The surface we are looking at belongs to a bacterial DinB-like domain-containing protein. The binder covers a helical stretch rich in aromatic side chains, a group of histidines and a short run of asparagines.

Here is the target: MLQRPGCEEYSPFFTGYICQVPEGDYLSFLHGQLDAVDALFSPITDEQGLYRYEPGKWSLKEILGHMTDTERIMSYRMLRIARGDTTNLPGFDQDVYITNASFDELSMEDLLKDFQAVRQATFSLLQTISEAAWSRKGIANNNEISARAIAYVIAGHAQHHLGVIQQKYNY

And here is the starting design, an 80-residue minibinder: MSEELRKLAYAMLKAVELLRQRGKISDEVYQEIYGITLGIFDDEDNLDAQYNKAMKVIEIALKEGVDDEFHKLVKEAAAQ

A model of the two together, with the target as the first chain:
Amino acid sequence: MLQRPGCEEYSPFFTGYICQVPEGDYLSFLHGQLDAVDALFSPITDEQGLYRYEPGKWSLKEILGHMTDTERIMSYRMLRIARGDTTNLPGFDQDVYITNASFDELSMEDLLKDFQAVRQATFSLLQTISEAAWSRKGIANNNEISARAIAYVIAGHAQHHLGVIQQKYNY
Amino acid sequence: MSEELRKLAYAMLKAVELLRQRGKISDEVYQEIYGITLGIFDDEDNLDAQYNKAMKVIEIALKEGVDDEFHKLVKEAAAQ
Repeated sequence: MLQRPGCEEYSPFFTGYICQVPEGDYLSFLHGQLDAVDALFSPITDEQGLYRYEPGKWSLKEILGHMTDTERIMSYRMLRIARGDTTNLPGFDQDVYITNASFDELSMEDLLKDFQAVRQATFSLLQTISEAAWSRKGIANNNEISARAIAYVIAGHAQHHLGVIQQKYNY
Repeated sequence: MSEELRKLAYAMLKAVELLRQRGKISDEVYQEIYGITLGIFDDEDNLDAQYNKAMKVIEIALKEGVDDEFHKLVKEAAAQ
């Protein structure tokens, strides 16, 4: 259903994220990814959620909050572009968001619930987008990208952070 | 660092060099953009940091009025 975007559908700066998504059915991958996030984070206590593998690196809570923030913003961009909106959509500074969100002060349970809610909203939005709309291109942070490519960035960005957690945080 | 990302970072360096050679950006702007682009190689296992550096370069190119030419040059260099 959601076929992998062609390279002409996005600025090459998105390639790193899009390449994180394996070949196969996109929706099955996205559902499996939610299951992976649930399995990874549900047993993590609030104390464990404050872990940083090195000074200056994000806590597990901050990573989860960041994944959620990014998906909210990317799904907003996906919506506008799929609807034919050609406005240049602004970027955001993730470090400013981490600094101001105070994710470490939230419970792991609440952070996980927020991610789950955002992913469910993403599933619902995906169902509203027609085949013709998936190939529409717009501008996000001064870069051309199709609605379909944003869907792949959503999955790829989350996958990247799951990989970092497995490799660096040993969870 | 993936081969694709390494190829992209080199393409960005080539594009910045061409913008300088064509007089499209000042030496000061060139040094800033070139330095940020080189920093991408230091972020091997951090896609967010790599992406954010690329976006900072594009933001500077927009302020200098050369964003369209920069995107074109990067795409051309990456295709080689």

The binder's helix 3 runs across the target's F13, F14 and Y17 and reaches the histidines, while helix 1 meets target P12 and F13, and helix 4 reaches target N142. All the structures and outcomes you will meet are computed, not measured in an experiment. Each trial modifies the running best and is compared with it.

## Trial 1: Position 67

We begin in helix 4 with D67->L, and computed binding goes up sharply. The aspartate has no steady partner, whereas leucine rests against target N142, and binder L5 also gains contact with target G16. A nonpolar side chain probably sits more comfortably here than a charge. This becomes the running best.

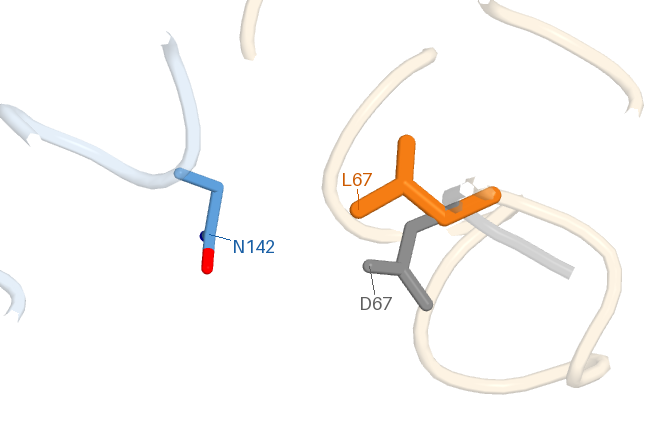
D67->L beside target N142, with the old side chain gray, the new one orange and target residues blue. Dashes in these pictures mark polar contacts in a single prediction; some don't hold up in repeat predictions, and the text doesn't count them.

## Trial 2: Positions 4, 54 and 67

Together, E4->Q, A54->G and L67->I give a poorer predicted binder. In helix 1, residue 4 shifts from grazing target T15 to lying against P12. Glycine in helix 3 hardly reaches target F13, and isoleucine loses target N142. Lost packing may be responsible, but we cannot single out one replacement.

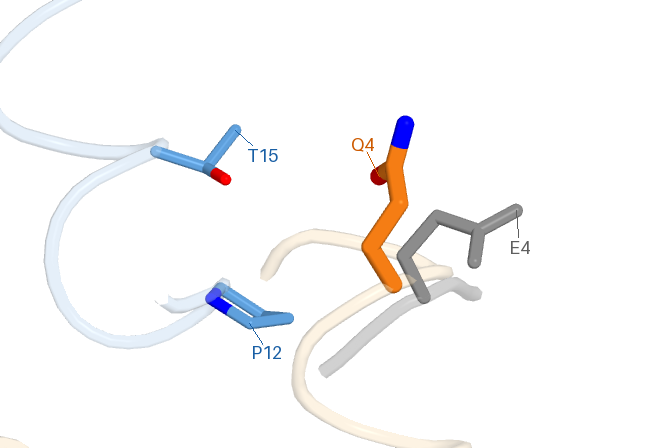
E4->Q near target P12 and T15, with the old binder laid onto the new pose.

## Trial 3: Position 67

L67->Y underperforms in silico. Tyrosine trades leucine's packing for hydrogen bonds to target N143 and the backbone of N142. Perhaps the bulkier ring fits less well; notice that added hydrogen bonds need not improve a design. Leucine stays.

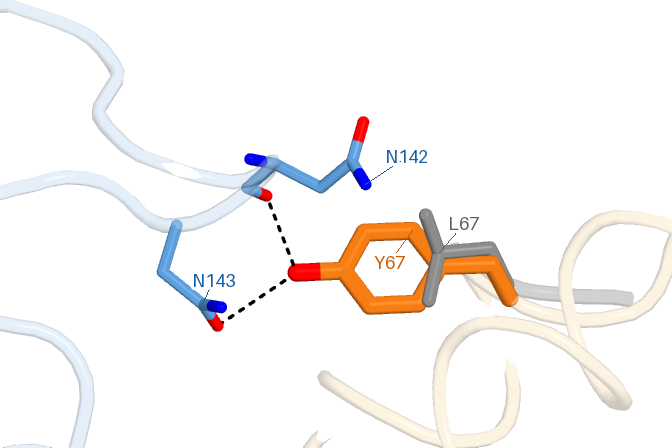
L67->Y with target N142 and N143.

## Trial 4: Position 51

In helix 3, Y51->F is predicted to improve binding. Both rings lie against target F13, F14 and Y17, so the contacts alone do not explain it. Plausibly, tyrosine's hydroxyl is costly to bury in this aromatic patch. We carry F51 forward.

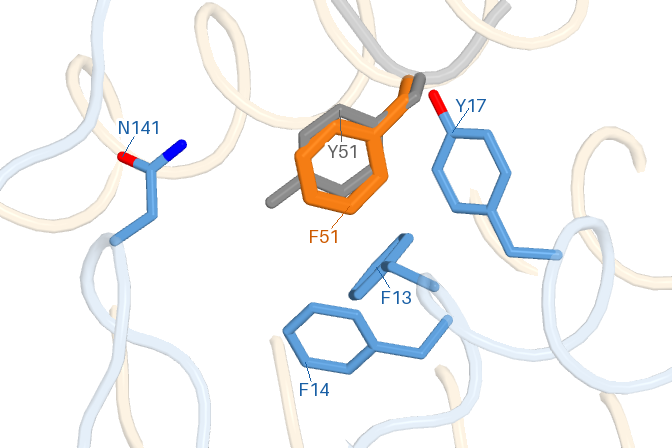
Y51->F among target F13, F14, Y17 and N141.

## Trial 5: Positions 4, 47 and 48

With E4->G, L47->T and D48->H, computed binding goes down steeply. The variant cannot be placed reliably, so we know only the old contacts. E4 merely brushes target T15. Early in helix 3, however, L47 leans on target Y17, Q20 and H160, and D48 hydrogen-bonds to target Y17, H66, H157 and H161. Disturbing that pair is the likelier cause.

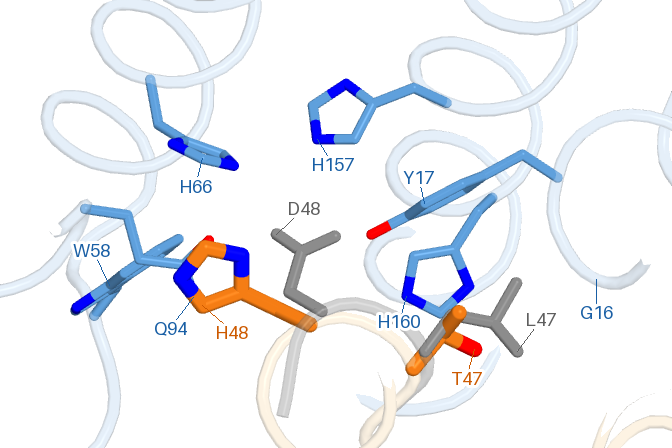
D48->H and L47->T, laid onto the earlier pose, near target Y17, H66, H157 and H160.

## Trial 6: Position 54

A54->S, in helix 3, is predicted to be advantageous. Serine touches target F13 just as alanine does, and binder D48 loses its hydrogen bond to target H157, so the contacts leave this gain unexplained. S54 joins the running best.

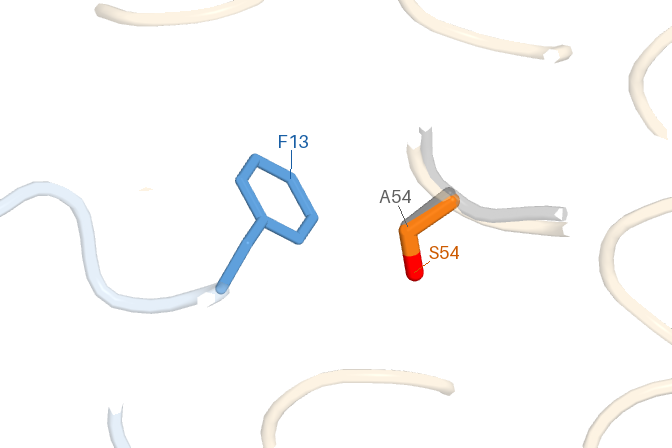
A54->S beside target F13.

## Trial 7: Position 58

Further along helix 3, I58->Q is predicted to be tolerated, with little change. Glutamine keeps contact with target F13 and exchanges packing against N142 for a hydrogen bond to N143. Meanwhile, binder M55 loses target N143, and binder H71 loses its bond to target N142. Gains and losses may cancel, and we keep isoleucine.

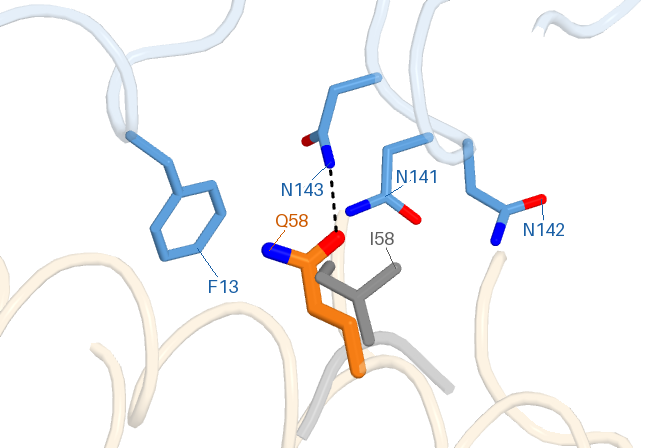
I58->Q with target F13, N141, N142 and N143.

## Trial 8: Position 5

L5->M, in helix 1, leaves computed binding about the same. Either nonpolar side chain covers target G16, apparently about equally well. The running best is unchanged.

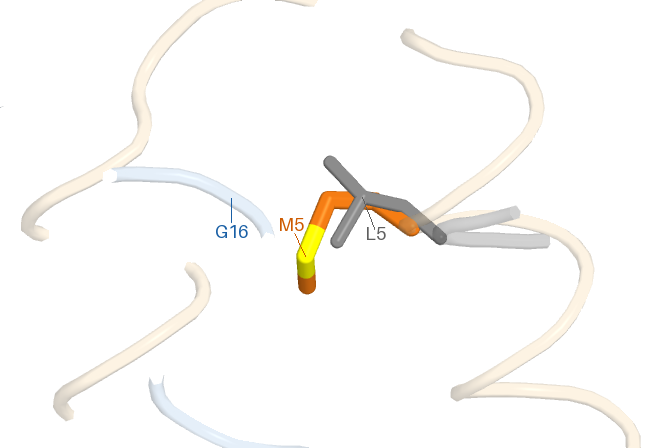
L5->M beside target G16.

## Trial 9: Position 55

M55->Q, in helix 3, is predicted to impair binding. Methionine lies across target F13, N141 and N143, while glutamine offers just a hydrogen bond to N143. The side chains are similar in length, which suggests that methionine's nonpolar surface is what matters. We retain it.

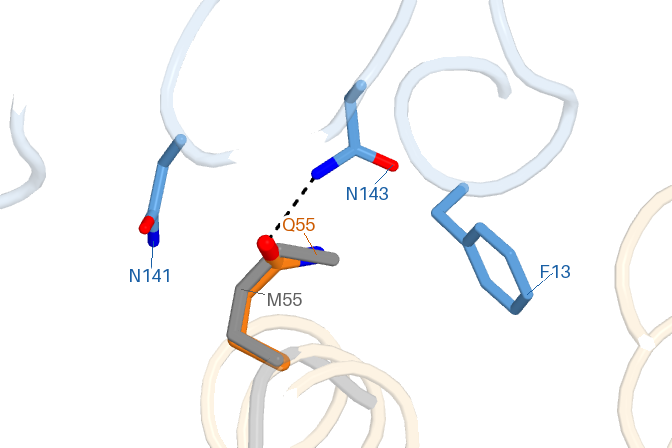
M55->Q with target F13, N141 and N143.

## Trial 10: Positions 51, 58 and 71

Combining F51->Y, I58->L and H71->K makes a far poorer predicted binder. Tyrosine keeps the same aromatic neighbors, leucine holds target F13 but loses N142, and lysine in helix 4 preserves the bond to that asparagine's backbone. Trial 4 suggests the returning hydroxyl contributes, but these modest contact changes do not explain so large a drop.

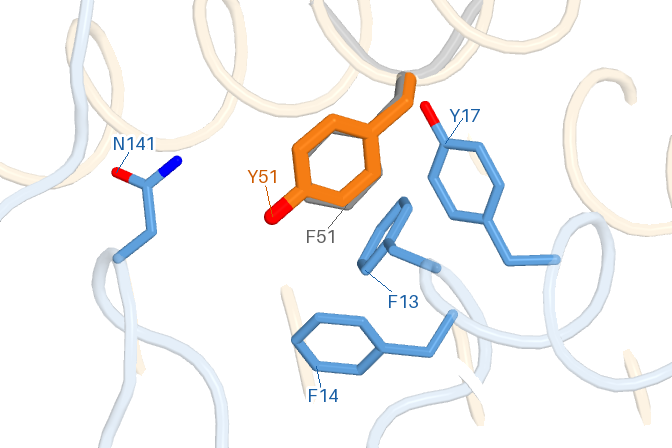
F51->Y among target F13, F14, Y17 and N141.

## Trial 11: Positions 46, 51 and 52

N46->S, F51->V and N52->R are predicted to be very damaging together. Loop residue 46 still only grazes target H160. In helix 3, arginine improves on asparagine's faint contact with target Q94 and forms a salt bridge with D95. Valine, though, keeps target Y17 while losing F13 and F14. The missing ring may outweigh the new charge pair.

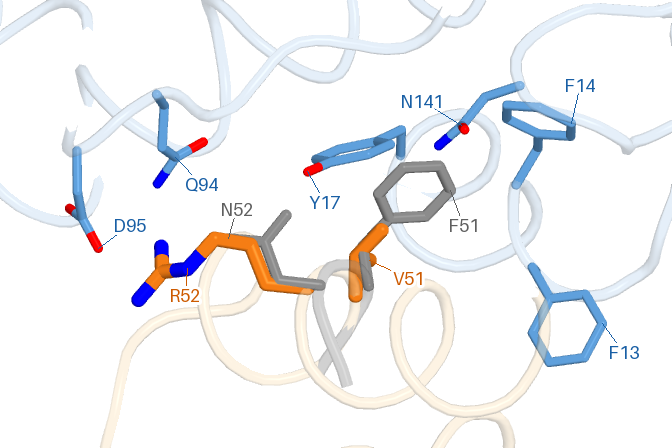
F51->V and N52->R with target F13, F14, Y17, Q94 and D95.

## Trial 12: Positions 5, 58 and 78

The variant with L5->M, I58->Q and A78->L outperforms the running best in silico. M5 still covers target G16, and Q58 again meets target F13 and N143. In helix 4, leucine reaches target P12, where alanine has no steady contact. Since the other replacements each change little alone, this nonpolar contact is a tempting explanation, but they may act jointly. All three are carried forward.

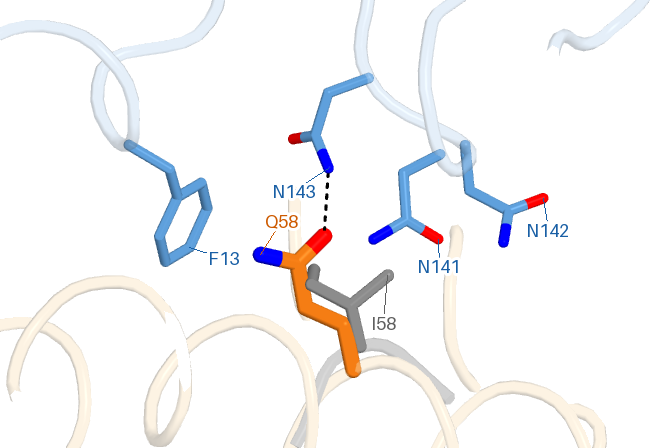
I58->Q near target F13, N141, N142 and N143.

## Trial 13: Positions 46, 48 and 55

After N46->Q, D48->Q and M55->T, computed binding goes down. Residue 46 remains peripheral. Q48 keeps much of aspartate's hydrogen bonding and adds a bond to target Q94, but gives up the charge and target H66. Threonine loses target F13 and scarcely reaches N141, and binder F51 loses target F13 and F14. Both polar and nonpolar losses could contribute.

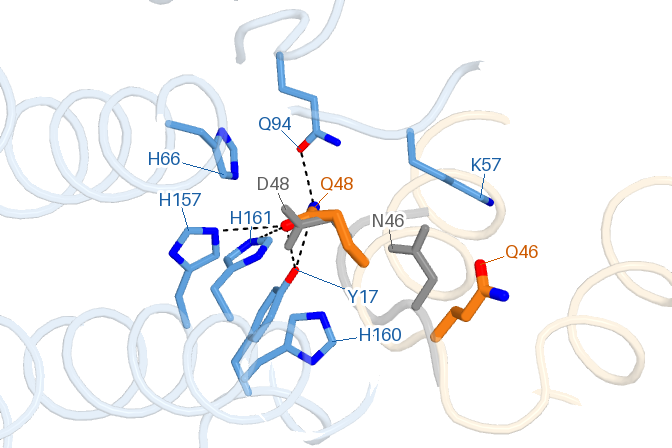
D48->Q and N46->Q with target Y17, K57, H66, Q94, H157, H160 and H161.

## Trial 14: Positions 46, 47 and 58

N46->T, L47->P and Q58->V are predicted to impair binding severely. Threonine, like asparagine, just skims target H160. Proline loses target G16 and Q20, along with leucine's backbone hydrogen bond to H160, and valine keeps target F13 but has no polar group for N143. Proline's constrained backbone may add to the cost, though its effect is not isolated.

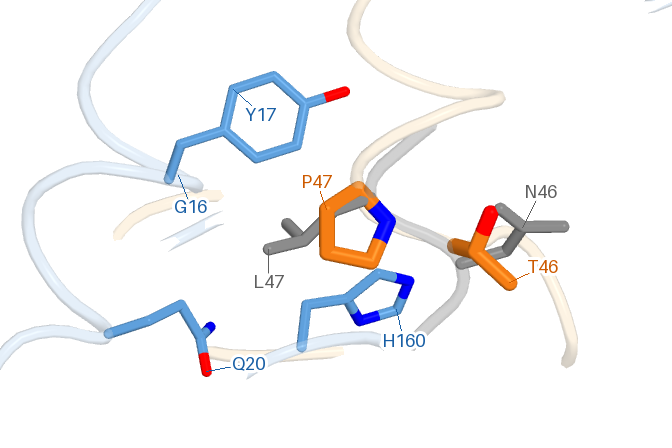
L47->P and N46->T near target G16, Y17, Q20 and H160.

## Trial 15: Positions 51, 67 and 74

A design carrying F51->Y, L67->E and V74->A underperforms by a wide margin in silico. Tyrosine keeps phenylalanine's neighbors, glutamate makes only glancing contact with target N142, and alanine in helix 4 loses valine's contact with target F13. Restoring both the hydroxyl at 51 and a negative charge at 67 plausibly undoes earlier gains.

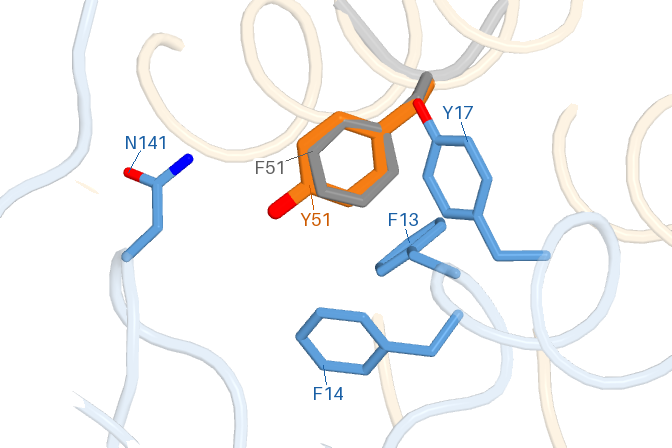
F51->Y beside target F13, F14, Y17 and N141.

## Trial 16: Positions 12, 48 and 55

M12->V, D48->L and M55->H yield a much poorer predicted binder. Valine in helix 1 still touches target F13, while histidine swaps methionine's packing for a hydrogen bond to target N141. Leucine rests on target W58 and Q94 but makes none of aspartate's hydrogen bonds, which probably accounts for part of the loss.

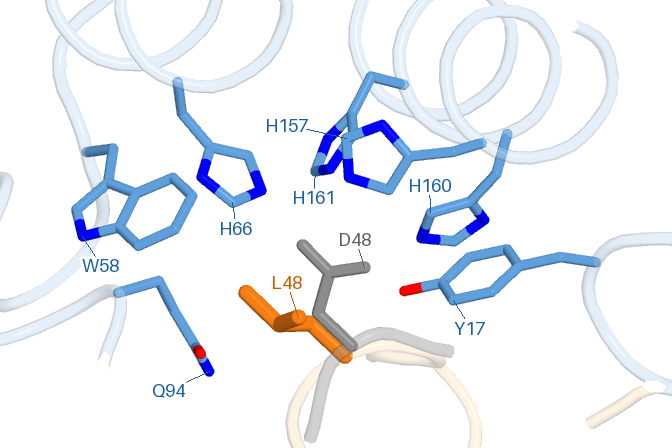
D48->L with target Y17, W58, H66, Q94, H157, H160 and H161.

## Trial 17: Position 48

On its own, D48->F is predicted to be damaging. The ring contacts target W58, H66, Q94, H160 and H161, and the residue's backbone bonds to H160. Yet aspartate's hydrogen bonds disappear, binder L47 loses its backbone bond, and binder F51 loses target F13. Broad packing seems a poor substitute for polar partners here, so D48 stays.

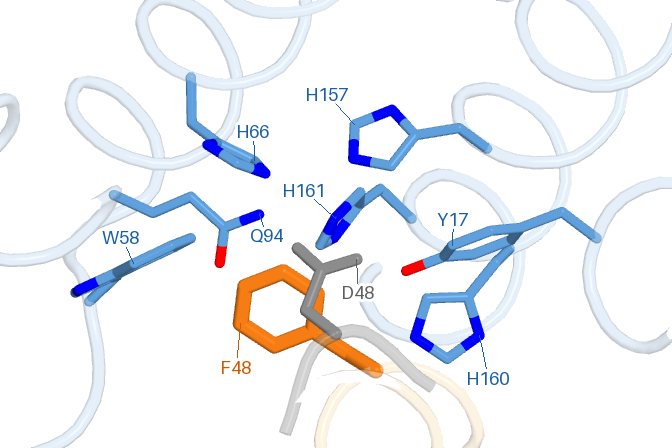
D48->F among target Y17, W58, H66, Q94, H157, H160 and H161.

## What this target asks of a binder

The best design overall comes from trial 12. It carries L5->M, Y51->F, A54->S, I58->Q, D67->L and A78->L, and is a far better predicted binder than the start, with a confidently modelled interface.

Here is its sequence: MSEEMRKLAYAMLKAVELLRQRGKISDEVYQEIYGITLGIFDDEDNLDAQFNKSMKVQEIALKEGVLDEFHKLVKEALAQ

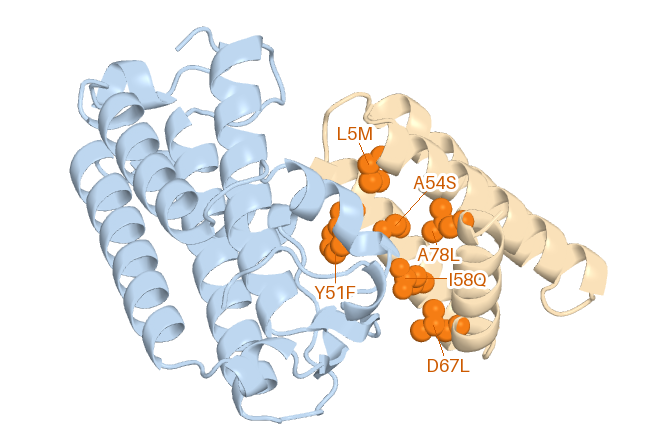
The whole complex, with the target pale blue, the binder pale orange and side chains that differ from the start as orange spheres.

The predictions favor a largely nonpolar cover for the target's aromatic patch. Binder F51 meets target F13, F14 and Y17, while binder L8, M12, M55, F70 and V74 surround that same F13. Small, polar S54 also suits this region, and position 58 accepts isoleucine or glutamine. At the target's histidines, the preference is for a hydrogen-bonding aspartate at binder position 48, with leucine at 47. Along helix 4, the predictions favor L67 against target N142 and, less certainly, L78 against target P12.

They argue against a hydroxyl on the ring at 51, glutamine at 55, an acid or tyrosine at 67, and a nonpolar side chain at 48. Shrinking 51 or 74 and putting proline at 47 also look unfavorable, though we see those replacements only in combination.